# Substitutions in an antibody Fv directed at a VbhA antitoxin domain

The target is an antitoxin VbhA domain-containing protein from Hyphomicrobiales.

Target sequence: MASTLEKARISDAEMKKRRRLVNSADHSNAMEGLKRDPATDHIFKAFIRGEIEATDIVPMLKEFRAANG

Starting Fv, with VH and VL each numbered sequentially: VH: EVQLVESGGDLVKPGGSLKLSCAASGFTKNILMESWVRQTPDKRLEWVATIDYGSRLIYYPDTVKGRFTISRDNAKNTLYLQMSSLKSEDTAMYYCTRSGYSRKDPRYAMEYWGQGTSVTVSS VL: NIMMTQSPSSLAVSAGEKVTMNCKSSQSLFDDFSGKELLAWYQQKPGQSPKLLIYWASNRYSGVPDRFTGSGSGTDFTLTISSVQTEDLAVYYCHQSDGFGPSTFGGGTKLEIK

The structures and effects on binding described here are a prediction model's presumably sensible estimates, and none has been measured.

(1) The first mutant combines VH Lys29 to Phe, VL Leu38 to Ala and VL Phe100 to Met. VH Lys29 grazes target Asn68, VL Leu38 grazes target Lys45, and VL Phe100, in CDR-L3, rests against target His42, Lys45 and Arg49. The combination is expected to enhance affinity and becomes the current lead. The methionine lies on target His42, Lys45 and Ala46, while VH Tyr108 gains hydrogen bonds to target Asp41 and Lys45. A flexible side chain may fit this helix better than a ring, although no single substitution can be credited.

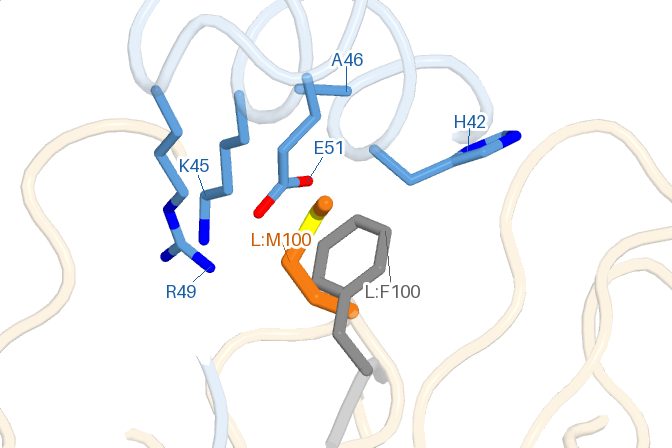
VL Phe100 to Met, with the old side chain in gray, the new one in orange, and target His42, Lys45, Ala46 and Arg49 in blue. In every panel, a dashed line is a polar contact in that particular model; the text counts only contacts that most of the models share.

(2) VH Tyr53 to Ala, VH Arg103 to Asp and VL Met100 to Leu come next. The CDR-H2 tyrosine leans on target Ala67, the CDR-H3 arginine skims residues including target Asp37, and the methionine covers target His42, Lys45 and Ala46. This mutant is a poorer predicted binder. The alanine scarcely reaches target Ala67, the aspartate has no stable partner, and the leucine exchanges target Ala46 for Arg49. Branching at VL position 100 or an acid near target Asp37 could be responsible.

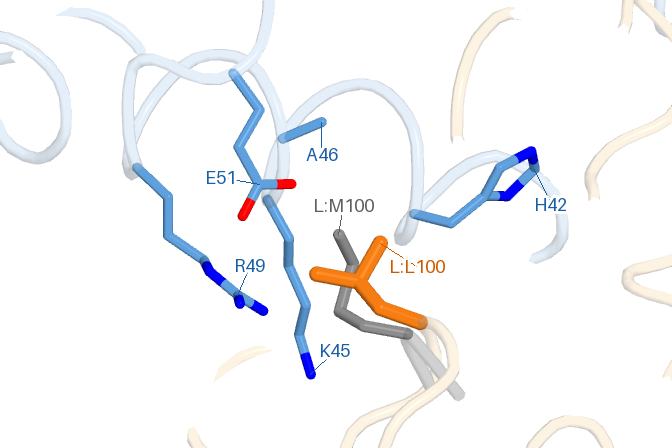
VL Met100 to Leu beside target His42, Lys45, Ala46 and Arg49.

(3) VL Gly101 to Pro alters a CDR-L3 residue with no lasting target contact. The substitution is predicted to be helpful and is carried forward. The backbone here now hydrogen-bonds to target Arg49, which also settles against VL Met100 but loses its salt bridge with VL Asp98. Proline restricts backbone rotation and probably holds the loop in a shape suited to this arginine.

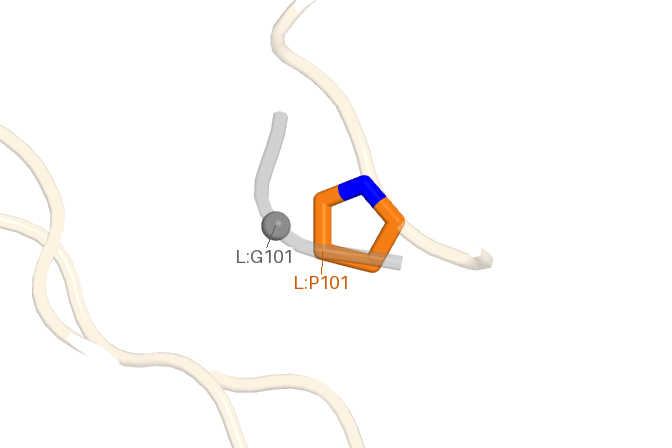
VL Gly101 to Pro, with no target residue near enough to be drawn.

(4) This mutant carries VH Ile31 to Val and VH Met33 to Phe in CDR-H1, along with VH Tyr53 to Ala. In the current lead the isoleucine has no stable partner, the methionine meets target His42, and the tyrosine meets target Ala67. Predicted binding is about the same, so the lead stands. The valine backbone hydrogen-bonds to target Asn68, the phenylalanine keeps the His42 contact, and the alanine only brushes target Ala67 and Asn68. Small gains and losses may cancel.

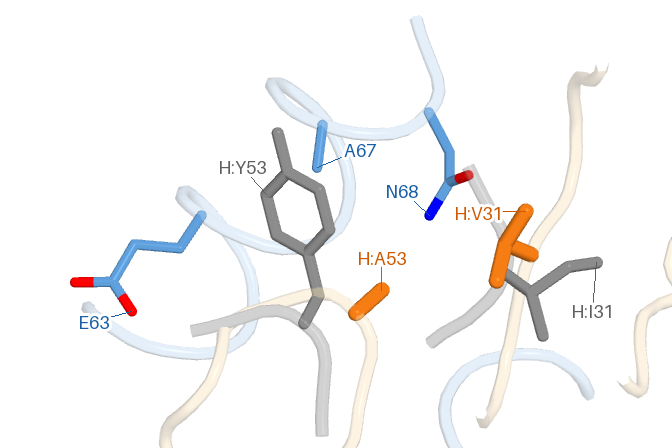
VH Tyr53 to Ala and VH Ile31 to Val near target Glu63, Ala67 and Asn68.

(5) VH Asn30 to Ser and VH Tyr53 to Val accompany VL Asp31 to Tyr. Both original VH residues touch target Ala67, the asparagine also hydrogen-bonding to its backbone, while the CDR-L1 aspartate forms a salt bridge with target Lys45. The set is expected to reduce affinity greatly. Although the valine contacts target Phe64 and Ala67, the serine merely grazes target Asn68 and the new tyrosine finds no steady partner. Losing the salt bridge and the hydrogen bond plausibly outweighs the added nonpolar contact.

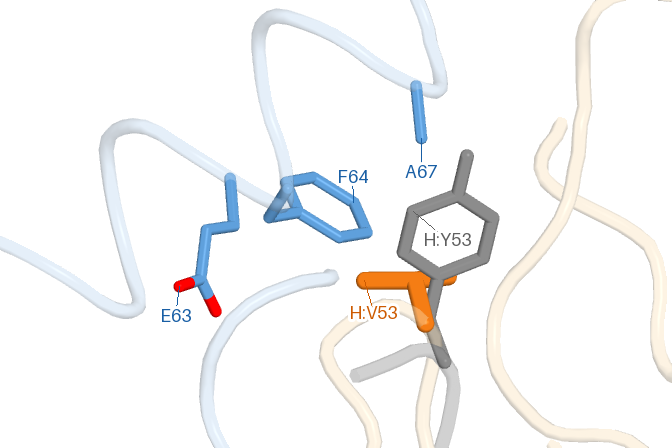
VH Tyr53 to Val with target Glu63, Phe64 and Ala67.

(6) VH Met33 to Phe and VH Tyr53 to Ala return, now with VL Ser103 to Thr in CDR-L3. The methionine and tyrosine lie against target His42 and Ala67, respectively, and the serine has no regular target contact. The result is a better predicted binder, and all three substitutions enter the current lead. The phenylalanine stays on target His42, the alanine lightly touches target Phe64, Ala67 and Asn68, and VH Ile31 gains a backbone hydrogen bond to that asparagine. The threonine makes no steady contact, so the contacts do not explain the difference from mutant 4.

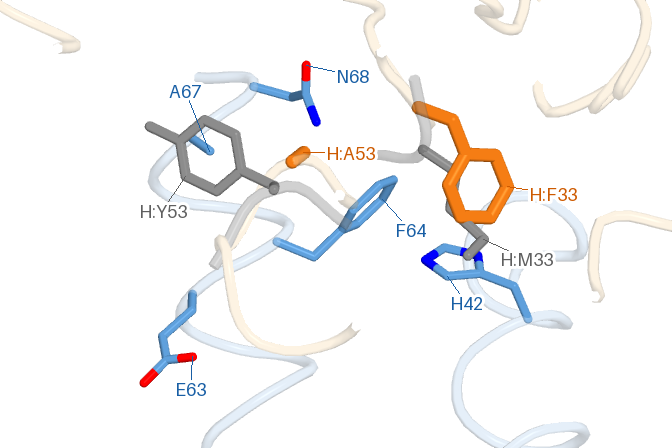
VH Tyr53 to Ala and VH Met33 to Phe with target His42, Phe64, Ala67 and Asn68.

(7) VH Tyr108 to Glu, VL Phe33 to Glu and VL Met100 to Lys each introduce a charge. The CDR-H3 tyrosine skims target Pro38, Asp41, His42 and Lys45. The CDR-L1 phenylalanine nestles among target Arg19, Arg36, Asp41, Phe44, Lys45 and Ile48, and the methionine spans target His42, Lys45, Ala46 and Arg49. Together the substitutions are predicted to be very harmful. The Fv shifts, VH Glu108 pairs with target Lys45, VL Glu33 pairs with target Arg19, and VL Lys100 retains only target Arg49. The new salt bridges apparently cannot replace broad packing.

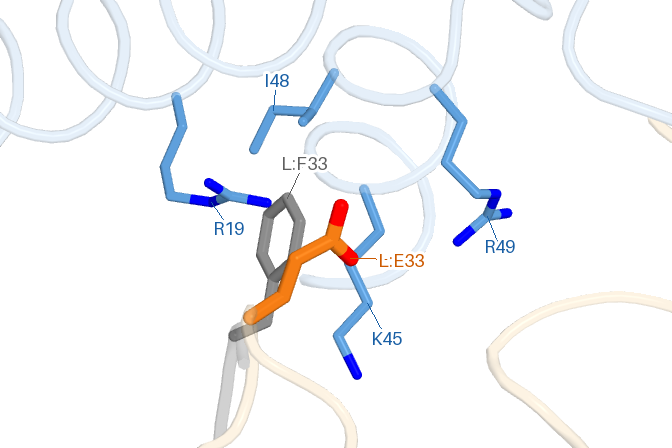
VL Phe33 to Glu near target Arg19, Lys45, Ile48 and Arg49, with the old binder superposed on the new pose.

(8) The next mutant has VH Ile31 to Val, VH Pro106 to Val and VL Ser34 to Lys. The isoleucine backbone bonds to target Asn68, the CDR-H3 proline sits on target Pro38 and Ala39, and the CDR-L1 serine has no stable partner. Little change in affinity is expected, and the current lead is kept. The backbone bond survives, VH Val106 holds only target Ala39, and the lysine forms a salt bridge with target Asp41 and a hydrogen bond to the Pro38 backbone. Packing lost at target Leu5, Asp37 and Asn68 may offset these additions.

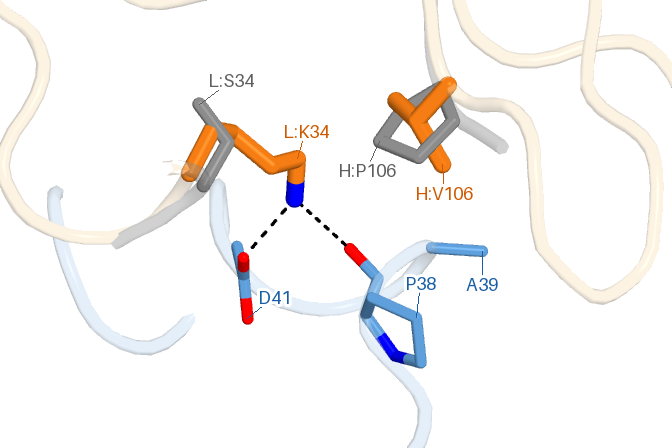
VH Pro106 to Val and VL Ser34 to Lys beside target Pro38, Ala39 and Asp41.

(9) VH Ile31 to Val and VH Pro106 to Val, starting from the same contacts, are now joined by VH Tyr101 to Phe. This CDR-H3 tyrosine touches target Ala39, Phe64 and Asn68. The substitutions are predicted to be harmless but are not adopted. All three positions keep their partners, which suggests that the ring of VH Tyr101 matters more than its hydroxyl.

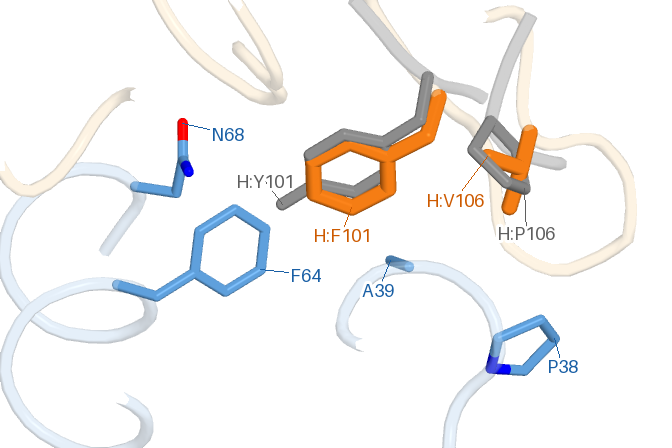
VH Tyr101 to Phe and VH Pro106 to Val with target Pro38, Ala39, Phe64 and Asn68.

(10) VL Phe33 to His changes only the ring lodged among target Arg19, Arg36, Asp41, Phe44, Lys45 and Ile48. It is expected to reduce affinity. Of these partners, histidine retains just Lys45. The smaller, more polar ring probably fits poorly against a surface built from hydrophobic residues and the aliphatic stems of charged ones.

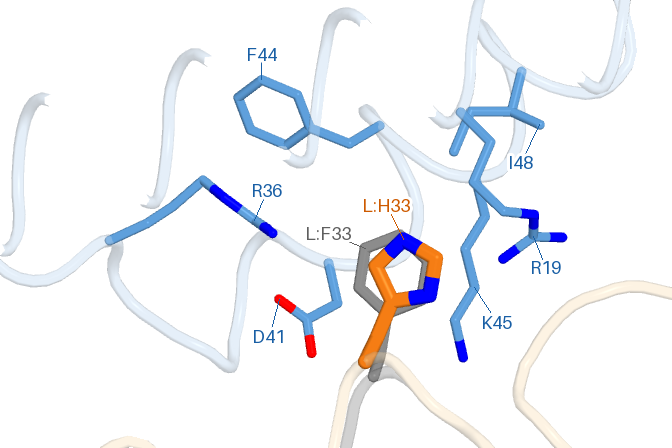
VL Phe33 to His among target Arg19, Arg36, Asp41, Phe44, Lys45 and Ile48.

(11) VL Ser34 to Lys is tested alone, replacing a residue without a steady target contact. The predicted effect is neutral, leaving the current lead in place. The lysine also lacks a stable partner, so its bonds in mutant 8 seem to be weak or dependent on context.

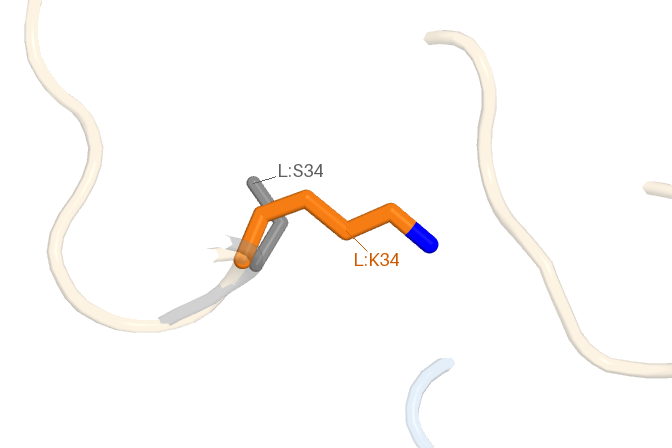
VL Ser34 to Lys, with no target residue within drawing distance.

(12) VH Leu57 to Phe is combined with VL Phe33 to Trp and VL Met100 to Gly. The CDR-H2 leucine contacts target Ala46 and Met60, the phenylalanine occupies the site around target Phe44 and Ile48, and the methionine runs along the target helix from His42 to Arg49. A much poorer predicted binder results. Both new rings keep the earlier partners, VH Phe57 adding target His42 and Ile43 and VL Trp33 adding target Val22. The glycine, however, hardly reaches target Arg49, and VL Pro101 loses its hydrogen bond there. Removing the methionine side chain is a likely cause, though crowding by the larger rings cannot be excluded.

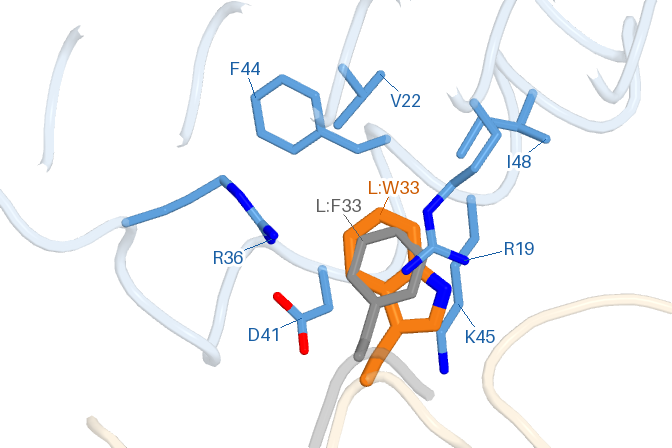
VL Phe33 to Trp among target Arg19, Val22, Arg36, Asp41, Phe44, Lys45 and Ile48.

(13) VH Ile31 to Val, on its own, shortens a residue whose backbone bonds to target Asn68. Expected affinity is essentially unchanged, and the current lead keeps isoleucine. The bond persists, presumably because it does not involve the side chain, although VH Phe29 loses its packing against the same asparagine.

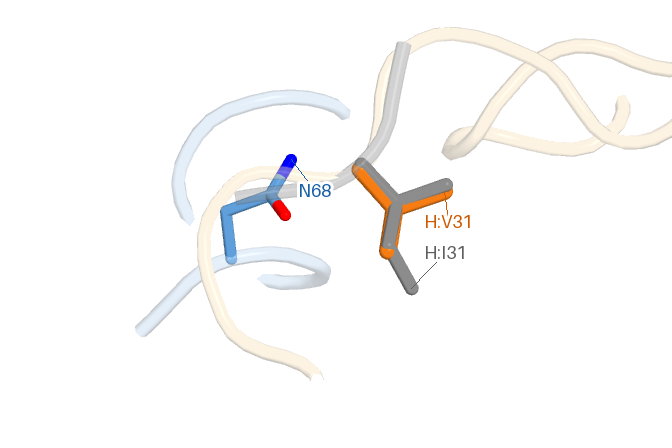
VH Ile31 to Val next to target Asn68.

(14) This mutant brings together VH Arg56 to Lys, VH Tyr101 to Ser and VH Tyr108 to Ile. The CDR-H2 arginine lies across target Met60 and Glu63, forming a salt bridge with the latter. VH Tyr101 contacts target Ala39, Phe64 and Asn68, whereas VH Tyr108 only skims the surface. The combination is predicted to be harmful. The lysine keeps target Met60 but not Glu63, the serine just grazes target Ala39, and the isoleucine has no steady contact. Both the lost ion pair and the missing ring at VH position 101 may contribute.

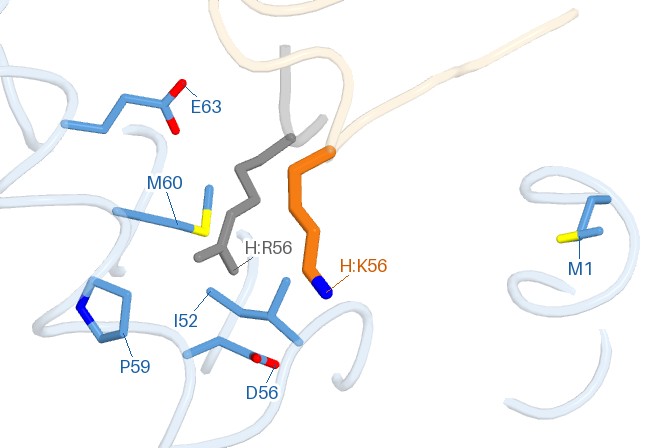
VH Arg56 to Lys near target Asp56, Pro59, Met60 and Glu63.

(15) VL Met100 to Trp enlarges the side chain lying on target His42, Lys45, Ala46 and Arg49. This mutant is a poorer predicted binder than the current lead. Tryptophan keeps only target Lys45 and Arg49, and VH Pro106 loses its contact with target Ala39. The rigid indole probably cannot follow the helix surface as methionine does.

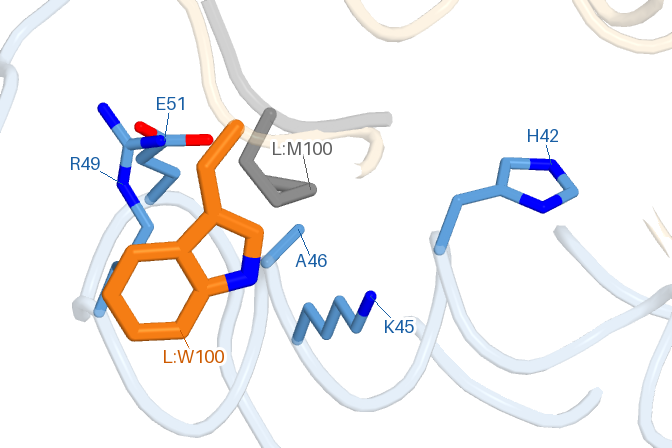
VL Met100 to Trp with target His42, Lys45, Ala46 and Arg49.

(16) VH Phe29 to Tyr, VH Tyr59 to Gln and VH Tyr101 to Lys alter one residue in each VH CDR. The phenylalanine rests on target Asn68, VH Tyr59 touches target Leu5 and hydrogen-bonds to target Glu51, and VH Tyr101 meets target Ala39, Phe64 and Asn68. These substitutions are expected to reduce affinity sharply. The new tyrosine and lysine make no lasting contact, and the glutamine only brushes target Glu51. Lost aromatic packing is a plausible reason, although the cost cannot be divided among the sites.

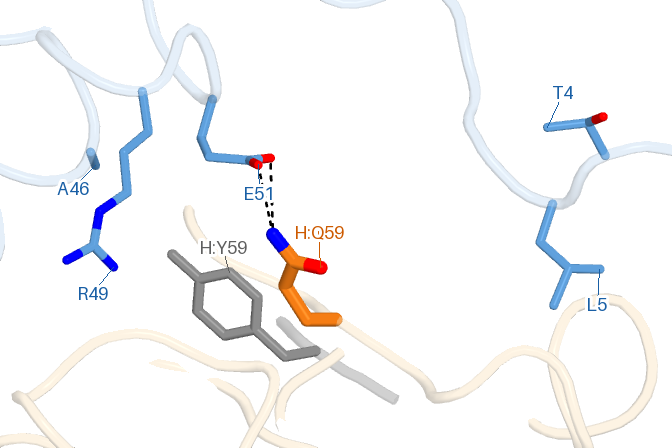
VH Tyr59 to Gln near target Thr4, Leu5, Ala46, Arg49 and Glu51.

(17) VH Leu57 to Tyr is made with VL Phe33 to Arg and VL Gly99 to Leu. The original leucine sits on target Ala46 and Met60, the phenylalanine fills the site bordered by target Arg19, Arg36 and Lys45, and the CDR-L3 glycine grazes target His42. The set is predicted to be severely harmful. The mutant cannot be placed reliably on the target, so its contacts are unknown. An arginine among basic residues, or added bulk at the other positions, could account for the loss.

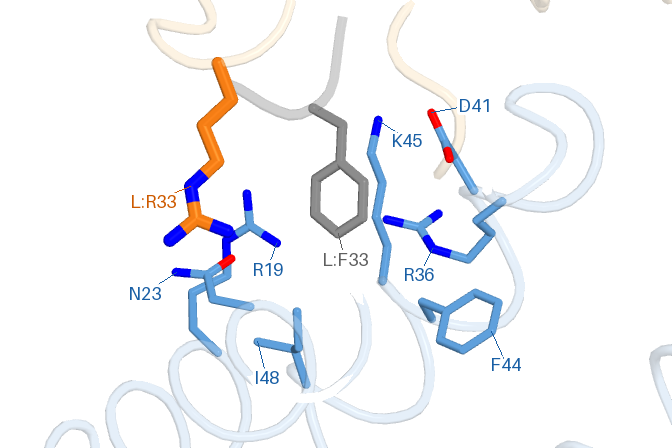
VL Phe33 to Arg near target Arg19, Arg36, Asp41, Phe44 and Lys45, with the mutant superposed on the earlier design's pose.

The best design overall is mutant 6, a far better predicted binder than the starting Fv, with a confidently modelled interface. Its VH carries Lys29 to Phe, Met33 to Phe and Tyr53 to Ala, and its VL carries Leu38 to Ala, Phe100 to Met, Gly101 to Pro and Ser103 to Thr.

Final sequence: VH: EVQLVESGGDLVKPGGSLKLSCAASGFTFNILFESWVRQTPDKRLEWVATIDAGSRLIYYPDTVKGRFTISRDNAKNTLYLQMSSLKSEDTAMYYCTRSGYSRKDPRYAMEYWGQGTSVTVSS VL: NIMMTQSPSSLAVSAGEKVTMNCKSSQSLFDDFSGKEALAWYQQKPGQSPKLLIYWASNRYSGVPDRFTGSGSGTDFTLTISSVQTEDLAVYYCHQSDGMPPTTFGGGTKLEIK

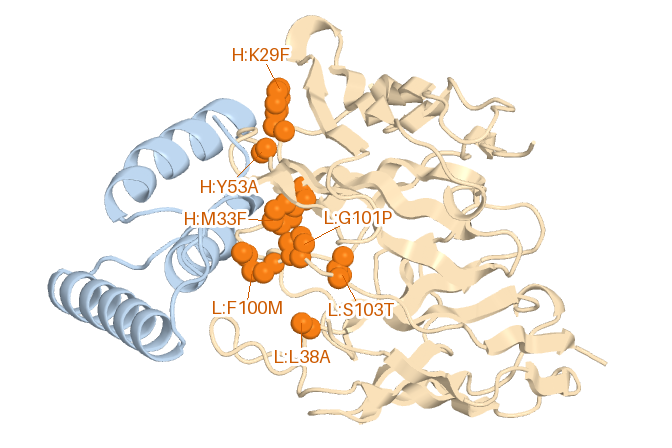
The whole final complex, with the target in pale blue, the binder in pale orange, and side chains that differ from the start as orange spheres.

The predictions favor a binder that packs closely along the target helix from Asp41 to Arg49. The clearest evidence, from single substitutions, supports phenylalanine at VL position 33 beside target Phe44 and Ile48, flexible and nonpolar methionine at VL position 100 across target His42 and Ala46, and proline at VL position 101, whose backbone bonds to target Arg49.

More tentatively, the combined mutants favor keeping aromatic rings at VH positions 29, 59 and 101, leucine at VH position 57, and the salt bridges from VL Asp31 to target Lys45 and from VH Arg56 to target Glu63. Valine appears tolerated at VH positions 31 and 106, as does lysine at VL position 34, without predicted gain.

The predictions disfavor polar or charged replacements for VL Phe33, and tryptophan or, less certainly, glycine, lysine or leucine in place of VL Met100. Although this surface carries many charges, modelled binding seems to depend more on well-fitted packing than on extra salt bridges.